Scientist: The target is a DNA polymerase beta domain protein region from Thermoprotei: MVDSRLKLLREWKKVVQVFASIVKMLYPESEVYLFGGAAEKRLTVLSDIDVMVVLRERVTPEKRVEVIARIWETLEKAGIPPYYPLEIHVVDPKTLEEYKRRGAKLIKLA

The starting nanobody, numbered sequentially, is: QVQLVESGGGLVQAGGSLRLSCAASGSLSGVLYMGWYRQAPGKQRELVAAIIIGGSIDYADSVKGRFTLSRDNAKNTVYLQMNSLKPEDTAVYYCNVGTINTYWGQGTQVTVSS

Predicted complex (target, then binder):
């Protein structure tokens, strides 16, 4: 278990690049960020990789579920296993600005 | 760098067909997807069809069954066969290639008259 998760995390930078490209494919006017432990260089074997998708529209709970499901379906088609430790946050621009105002480290991926 | 050359747009009556072509050249290693987007006046650009690394094709719901995306690997070209065209398909159509960067064509106008 630990060895398998460590192997998955070794390729996380490549996976994050694939993620960002897939999100831009599906939602070309979105912005994509890395944040959390990966952005702050503090990943552990138990970490999820936090990624943020910023849509240009208001994000309802129903829209968030729809978008996350569409992204995972497409990532799987691109060869990323559904158990890969990505935590996808779908937000609107107001929420992005709140993260910035509170000093979160955000790395723009796309 | 990736260069994209689009062709095949034009004016067609509803129910007609058009075939769009996009030839890609340059540094094509690392391509994750190639496809077509469209933008109607006053609307956001939307995905029409894209072929994803691994061979799967993702179509917008509005075009399923009417549009077919295909690829000629020898020519690094993707084609969008558009059948049963509707006035709602009127838009500028853009070729797009995704690597770690995003590359866009100049766009080709498709106009479907009723």
């Amino acid at each position: 278990m630990v060895d398998s998760r460590l192997k998955l995390l070794r390729e996380w930078k490549k996976v994050v690049q694939v993620f960002a490209s897939i999100v831009k494919m599906l939602y070309p006017e979105s912005e994509v960020y890395l944040f959390g432990g990966a952005a702050e260089k503090r990943l552990t074997v138990l970490s999820d990789i936090d990624v943020m998708v910023v849509l240009r529209e208001r994000v309802t709970p129903e829209k968030r579920v729809e978008v996350i499901a569409r992204i995972w379906e497409t990532l799987e088609k691109a060869g990323i296993p559904p158990y890969y430790p990505l935590e996808i946050h779908v937000v609107d621009p107001k929420t992005l600005e709140e993260y910035k105002r509170r000093g979160a480290k955000l790395i723009k991926l796309a | 760098q990736v260069q994209l050359v689009e062709s095949g747009g034009g004016l067609v009556q509803a129910g007609g067909s058009l075939r769009l072509s996009c030839a890609a050249s340059g540094s094509l290693s690392g391509v994750l997807y190639m496809g077509w987007y469209r933008q109607a006046p006053g609307k956001q650009r939307e995905l029409v069809a894209a072929i994803i690394i691994g061979g799967s094709i993702d179509y917008a719901d509005s075009v399923k069954g009417r549009f077919t995306l295909s690829r000629d690997n020898a020519k690094n070209t993707v084609y969008l066969q558009m059948n049963s065209l509707k006035p709602e398909d009127t838009a500028v159509y853009y070729c797009n290639v995704g690597t770690i960067n995003t590359y866009w064509g100049q766009g080709t106008q498709v106009t479907v008259s009723s």

Colleague: Every structure and every verdict on binding here comes from computation, not measurement.

Scientist: What does L32R, in the binder's CDR1, do?

Colleague: Leu32 has no dependable contacts, since the starting design lacks a reliable pose. The variant comes out behind in the prediction. Its placement is also uncertain, so contacts cannot say why.

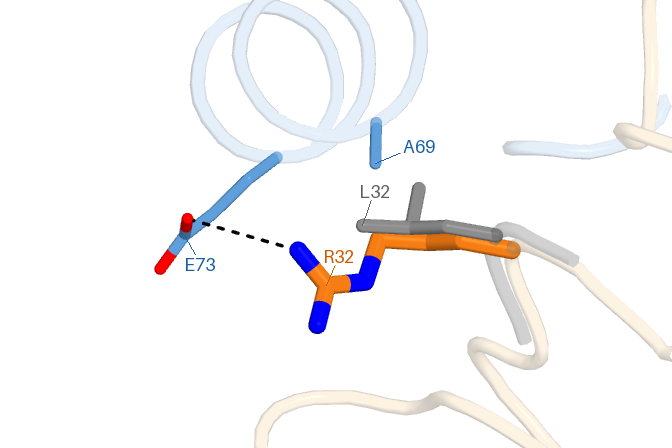
L32R near target Ala69 and Glu73, with the old binder overlaid on the new pose (old side chain gray, new orange, target residues blue). Only one of the repeated predictions is pictured each time, with dashes for its possible hydrogen bonds; the description keeps to bonds found in a majority of the models.

Scientist: And an aromatic ring there, with L32W?

Colleague: Replacing that same leucine is again predicted to be damaging. The pose remains unsettled, and the starting design stays the current lead.

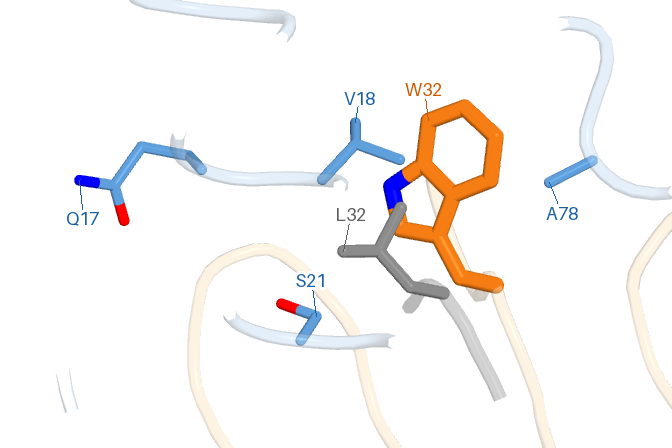
L32W with target Gln17, Val18, Ser21 and Ala78.

Scientist: What about D58M, in CDR2?

Colleague: Asp58 likewise has no partner we can trust. This variant comes out ahead in the prediction and becomes the current lead. Met58 rests against target Thr74, suggesting that this helix surface suits a flexible nonpolar chain better than a carboxylate, which is costly to bury.

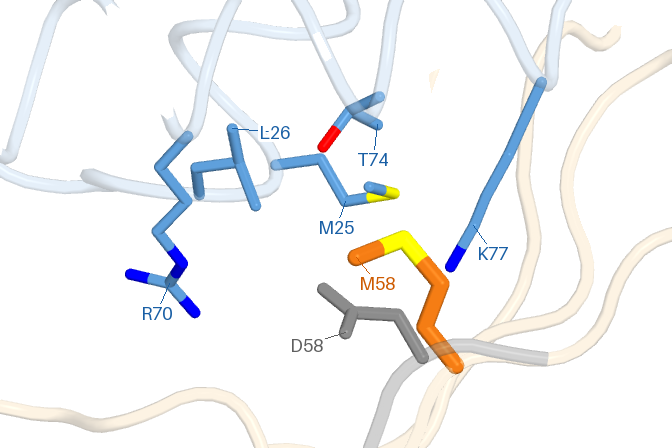
D58M with target Met25, Leu26, Arg70, Thr74 and Lys77.

Scientist: How does G98S fare in CDR3?

Colleague: Gly98 only grazes target Ser21. The edit is predicted to be very damaging, and the pose becomes unreliable. Perhaps there is no room for a side chain, or the loop needs glycine's backbone freedom.

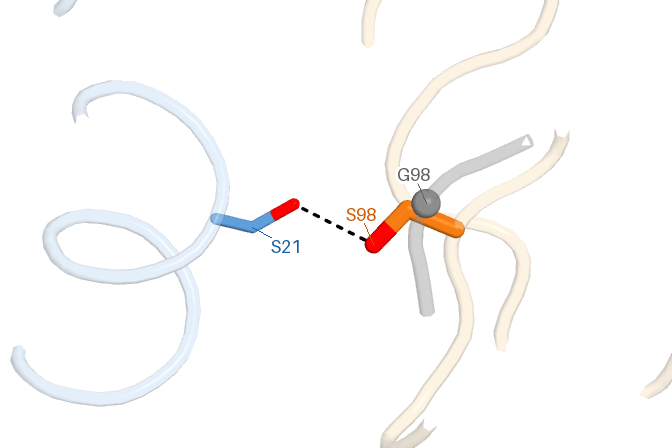
G98S beside target Ser21.

Scientist: What happens with I53P/G55V, both in CDR2?

Colleague: Ile53 lies against target Ala78, while Gly55 has no consistent contact. The pair comes out far ahead in the prediction and is carried forward.

The pose shifts. Pro53 makes no lasting contact, but Val55 meets target Val18. Binder Leu32 leaves Val18 for Lys24 and forms a backbone hydrogen bond to Ser21. Binder Tyr33 trades contact with Ser21 for a hydrogen bond to the Lys24 backbone, and binder Tyr37 loses its packing against Met25. Proline may stiffen the loop while valine adds hydrophobic contact, but neither can be credited alone.

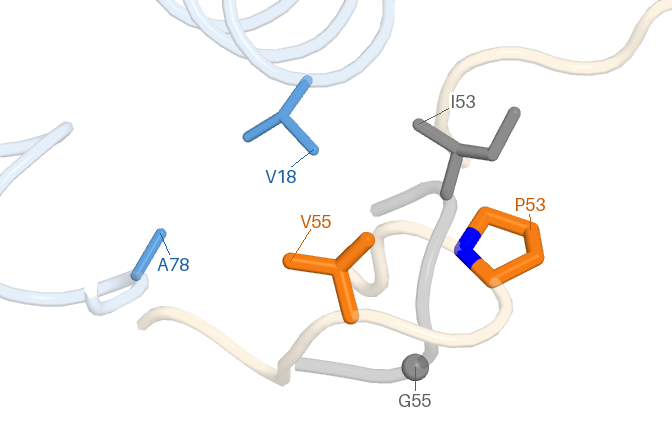
I53P/G55V with target Val18 and Ala78, the old binder overlaid on the new pose.

Scientist: Back in CDR3, what about T99F?

Colleague: Thr99 just brushes target Lys24. The prediction puts this variant far behind the current lead, with no trustworthy pose. The ring may be too bulky for this spot.

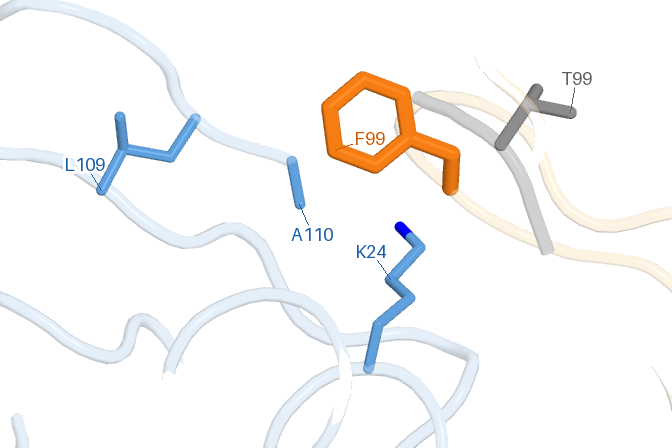
T99F with target Lys24, Leu109 and Ala110, the variant overlaid on the earlier design's pose.

Scientist: How does L32K do?

Colleague: Leu32 now lies against target Ser21 and Lys24, with that backbone bond to Ser21. Lysine is predicted to be damaging. It keeps the Ser21 interactions and adds hydrogen bonds to target Gln17 and the Leu109 backbone, but loses Lys24. The new bonds may not repay the cost of bringing a charge into the interface.

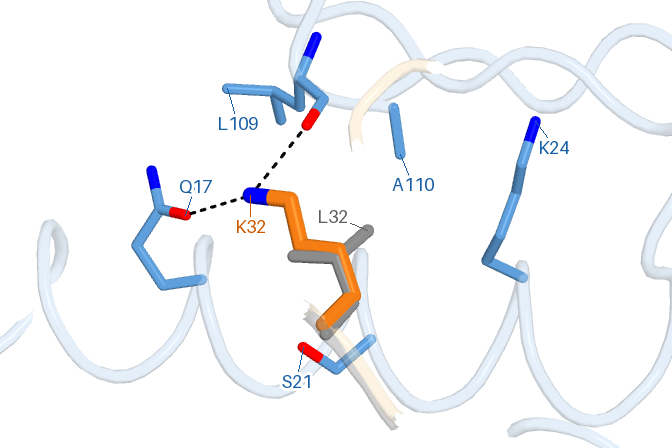
L32K with target Gln17, Ser21, Lys24, Leu109 and Ala110.

Scientist: And Y33G/I100M, spanning CDR1 and CDR3?

Colleague: Tyr33 covers target Lys24 and Met25 and bonds to the Lys24 backbone, while Ile100 touches target Lys108 and Ala110. The pair is predicted to be tolerated, with no real gain, and is not kept.

Gly33 hardly reaches Met25, and Met100 contacts Lys108 and Leu109. Binder Leu47 also loses Met25, and binder Met58 loses Ala78. These losses don't explain the even result, though one edit could be offsetting the other.

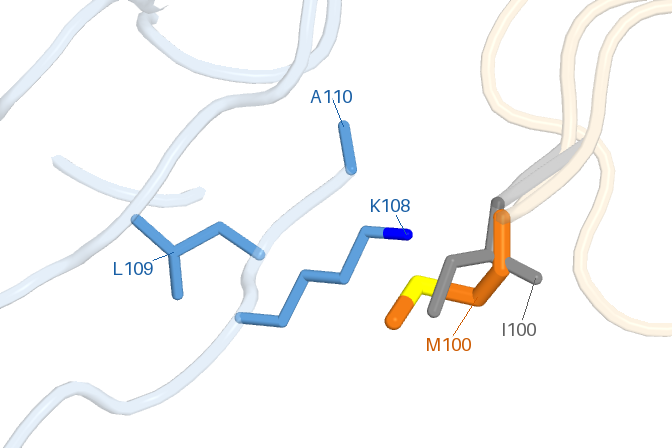
I100M with target Lys108, Leu109 and Ala110.

Scientist: What does S56I bring to CDR2?

Colleague: Ser56 has no regular partner on the target. Isoleucine is predicted to be advantageous, making this the current lead. It settles against target Lys77, probably along the nonpolar stretch of that side chain. This seems to outweigh losing binder Leu32's backbone bond to Ser21, Leu47's contact with Met25 and Met58's with Ala78.

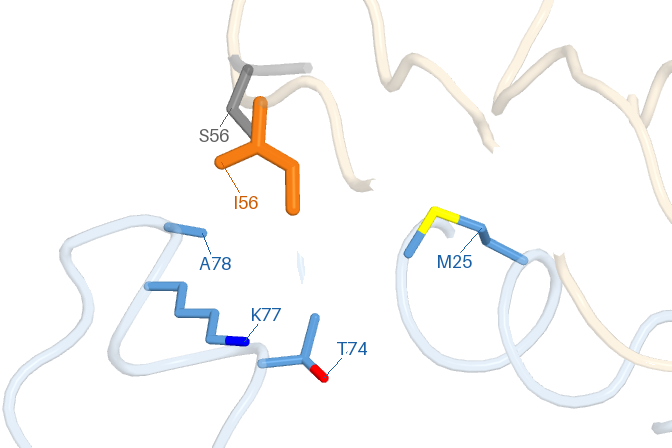
S56I with target Met25, Thr74, Lys77 and Ala78.

Scientist: Next door, what about V55W?

Colleague: Val55 sits against target Val18. This variant falls far behind in the prediction. Trp55 finds no stable contact, although binder Leu32 regains its Ser21 bond and reaches Ala110, and binder Leu47 returns to Met25. The Val18 contact appears important, and a compact side chain seems better able to make it.

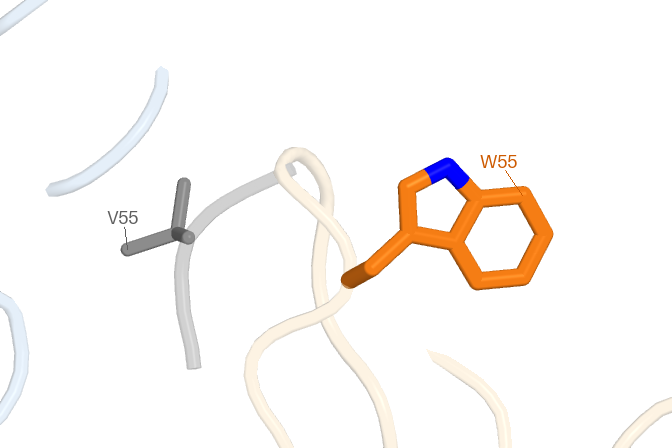
V55W, the old binder overlaid on the new pose, with no target residue near enough to draw.

Scientist: And I52V, in the same loop?

Colleague: Ile52 nestles against target Ser21, Ile22 and Met25. The prediction comes out about level, so the current lead stands. Valine reaches the same residues, which probably explains the tolerance, although binder Tyr33 loses its bond to the Lys24 backbone.

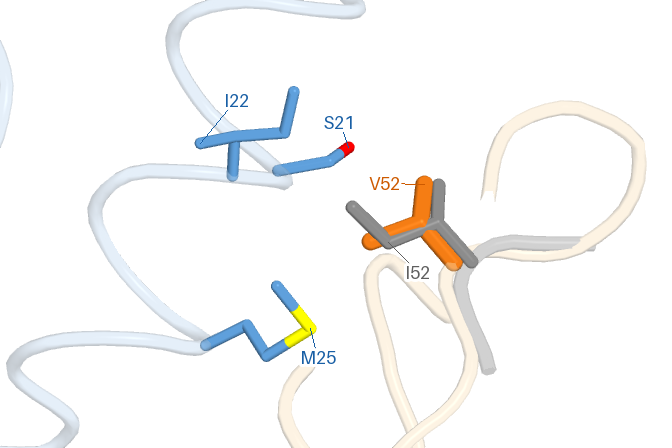
I52V with target Ser21, Ile22 and Met25.

Scientist: How about N96Y, at the base of CDR3?

Colleague: Asn96 makes only glancing contact with target Pro28. The edit is predicted to be damaging. Tyr96 leans on Pro28 and hydrogen-bonds to the target's Met25 backbone, and binder Tyr37 gains a bond to the Leu26 backbone. However, binder Leu32 loses Ser21, and binder Tyr33 and Thr102 lose their bonds to Lys24. The ring seems to win its contacts at its neighbours' expense.

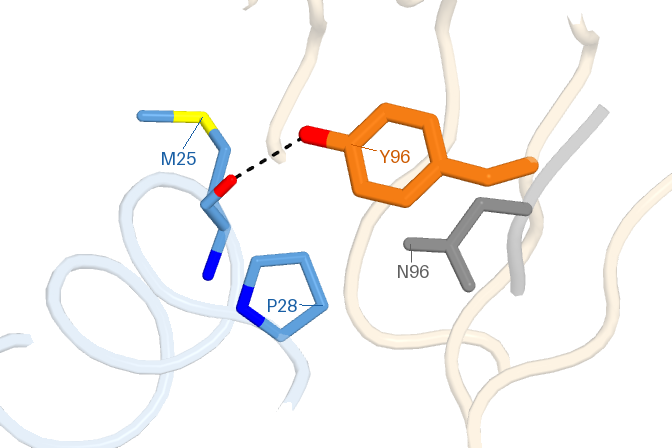
N96Y with target Met25 and Pro28.

Scientist: What does L32M do?

Colleague: In the current lead, Leu32 touches target Ser21. Methionine is predicted to be tolerated but no better, so it is not adopted. It keeps Ser21 and adds target Ala20 and Ala110. Given the arginine, lysine and tryptophan results, this position seems to prefer a medium-sized nonpolar chain.

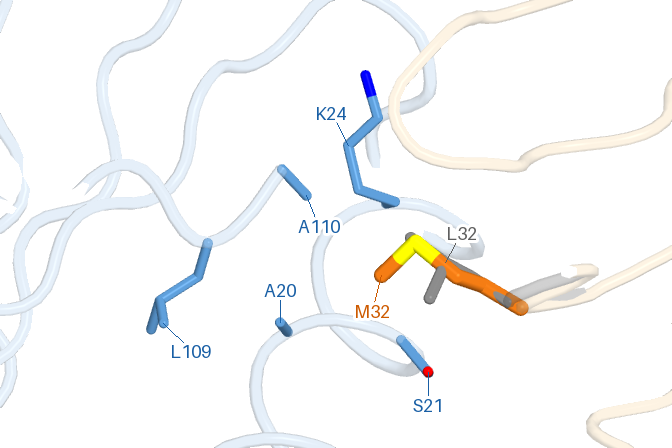
L32M with target Ala20, Ser21, Lys24, Leu109 and Ala110.

Scientist: And Y33R?

Colleague: Tyr33 lies across target Lys24 and Met25, bonded to the Lys24 backbone. Arginine comes out behind in the prediction. It still touches Lys24, but now two positive charges sit close together. Binder Leu32 loses Ser21, and binder Thr102 loses both its packing and its bond with Pro28. Since glycine was tolerated here alongside I100M, repulsion is a likelier cause than the missing ring alone.

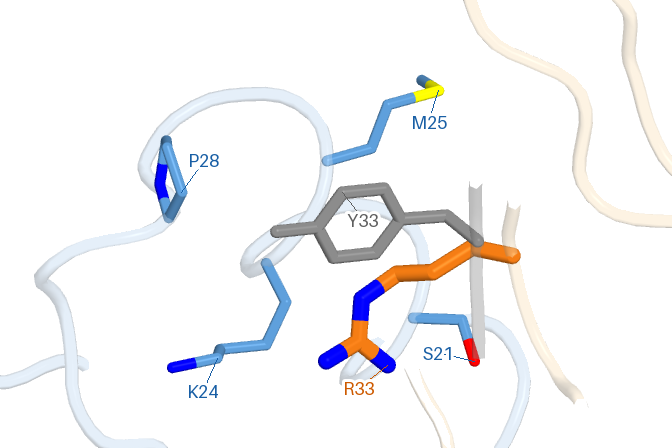
Y33R with target Ser21, Lys24, Met25 and Pro28.

Scientist: What about L32D/I56T?

Colleague: Leu32 contacts target Ser21, and Ile56 contacts target Lys77. Together the edits are predicted to be severely damaging. Asp32 scarcely reaches Ser21, Thr56 touches target Ala78 instead of Lys77, and binder Thr102 loses its hold on Lys24 and Pro28. Both edits make a nonpolar side chain more polar, a plausible cause, but their shares cannot be separated.

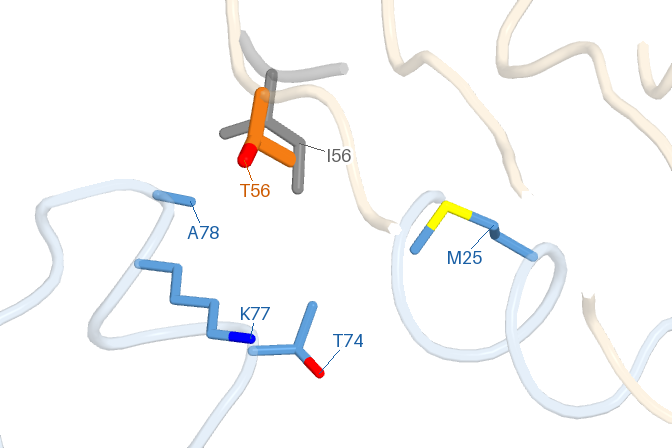
I56T with target Met25, Thr74, Lys77 and Ala78.

Scientist: And L28I/I52V?

Colleague: Binder Leu28, in CDR1, has no persistent contact, while Ile52 meets target Ser21, Ile22 and Met25. The pair is predicted to be neutral and is not kept. Ile28 finds no partner either, and Val52 keeps the isoleucine's partners. Binder Leu47 gains Met25 while Tyr33 loses its Lys24 bond. The result echoes I52V alone, suggesting that L28I matters little.

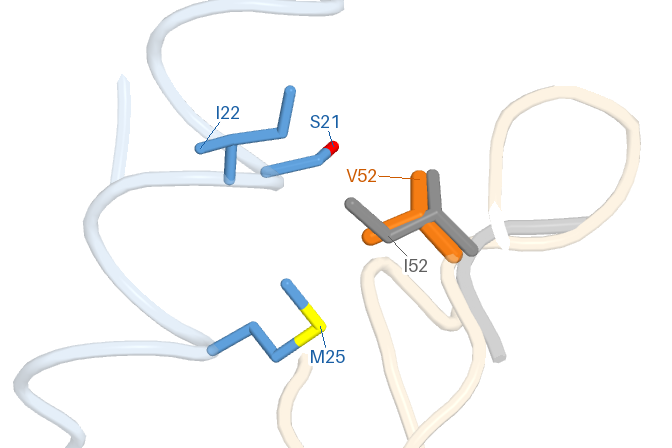
I52V with target Ser21, Ile22 and Met25.

Scientist: Which design is best overall?

Colleague: The one carrying I53P/G55V/S56I/D58M, which comes out far ahead of the start in the prediction and has a confidently modelled interface: QVQLVESGGGLVQAGGSLRLSCAASGSLSGVLYMGWYRQAPGKQRELVAAIIPGVIIMYADSVKGRFTLSRDNAKNTVYLQMNSLKPEDTAVYYCNVGTINTYWGQGTQVTVSS

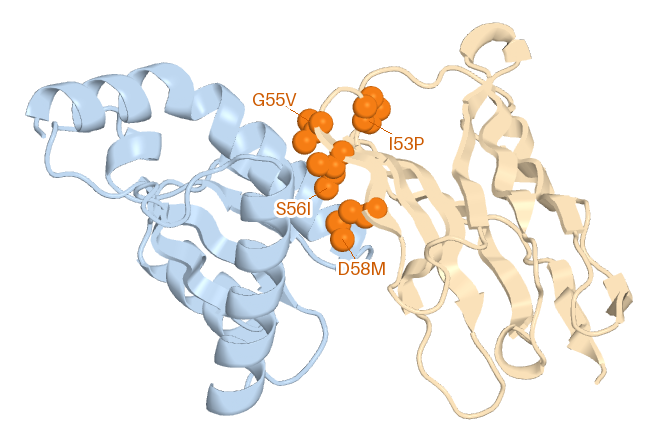
The final complex, with the target pale blue, the binder pale orange and side chains that differ from the start as orange spheres.

Scientist: So what does this target want from a binder?

Colleague: The predictions favor a nonpolar CDR2 against its helices. That means Ala50 at target Met25, isoleucine or valine at 52 against Ser21, Ile22 and Met25, compact Val55 at Val18, Ile56 along Lys77, and Met58 over Met25 and Thr74. Pro53 accompanies these, though its own contribution is unknown.

In CDR1 they favor leucine or methionine at 32, beside target Ser21, and no positive charge at 33, beside Lys24. Around the neighbouring target loop, binder Tyr37, Thr102 and Trp104 all contact Pro28. Tyr37 hydrogen-bonds to the Met25 backbone, Thr102 to Lys24 and the Pro28 backbone, and Trp104 to Glu29.

They disfavor charge at binder position 32, large rings at 32, 55, 96 and 99, and even serine in place of Gly98. Added contacts are no guarantee of better predicted binding, especially when they displace existing ones.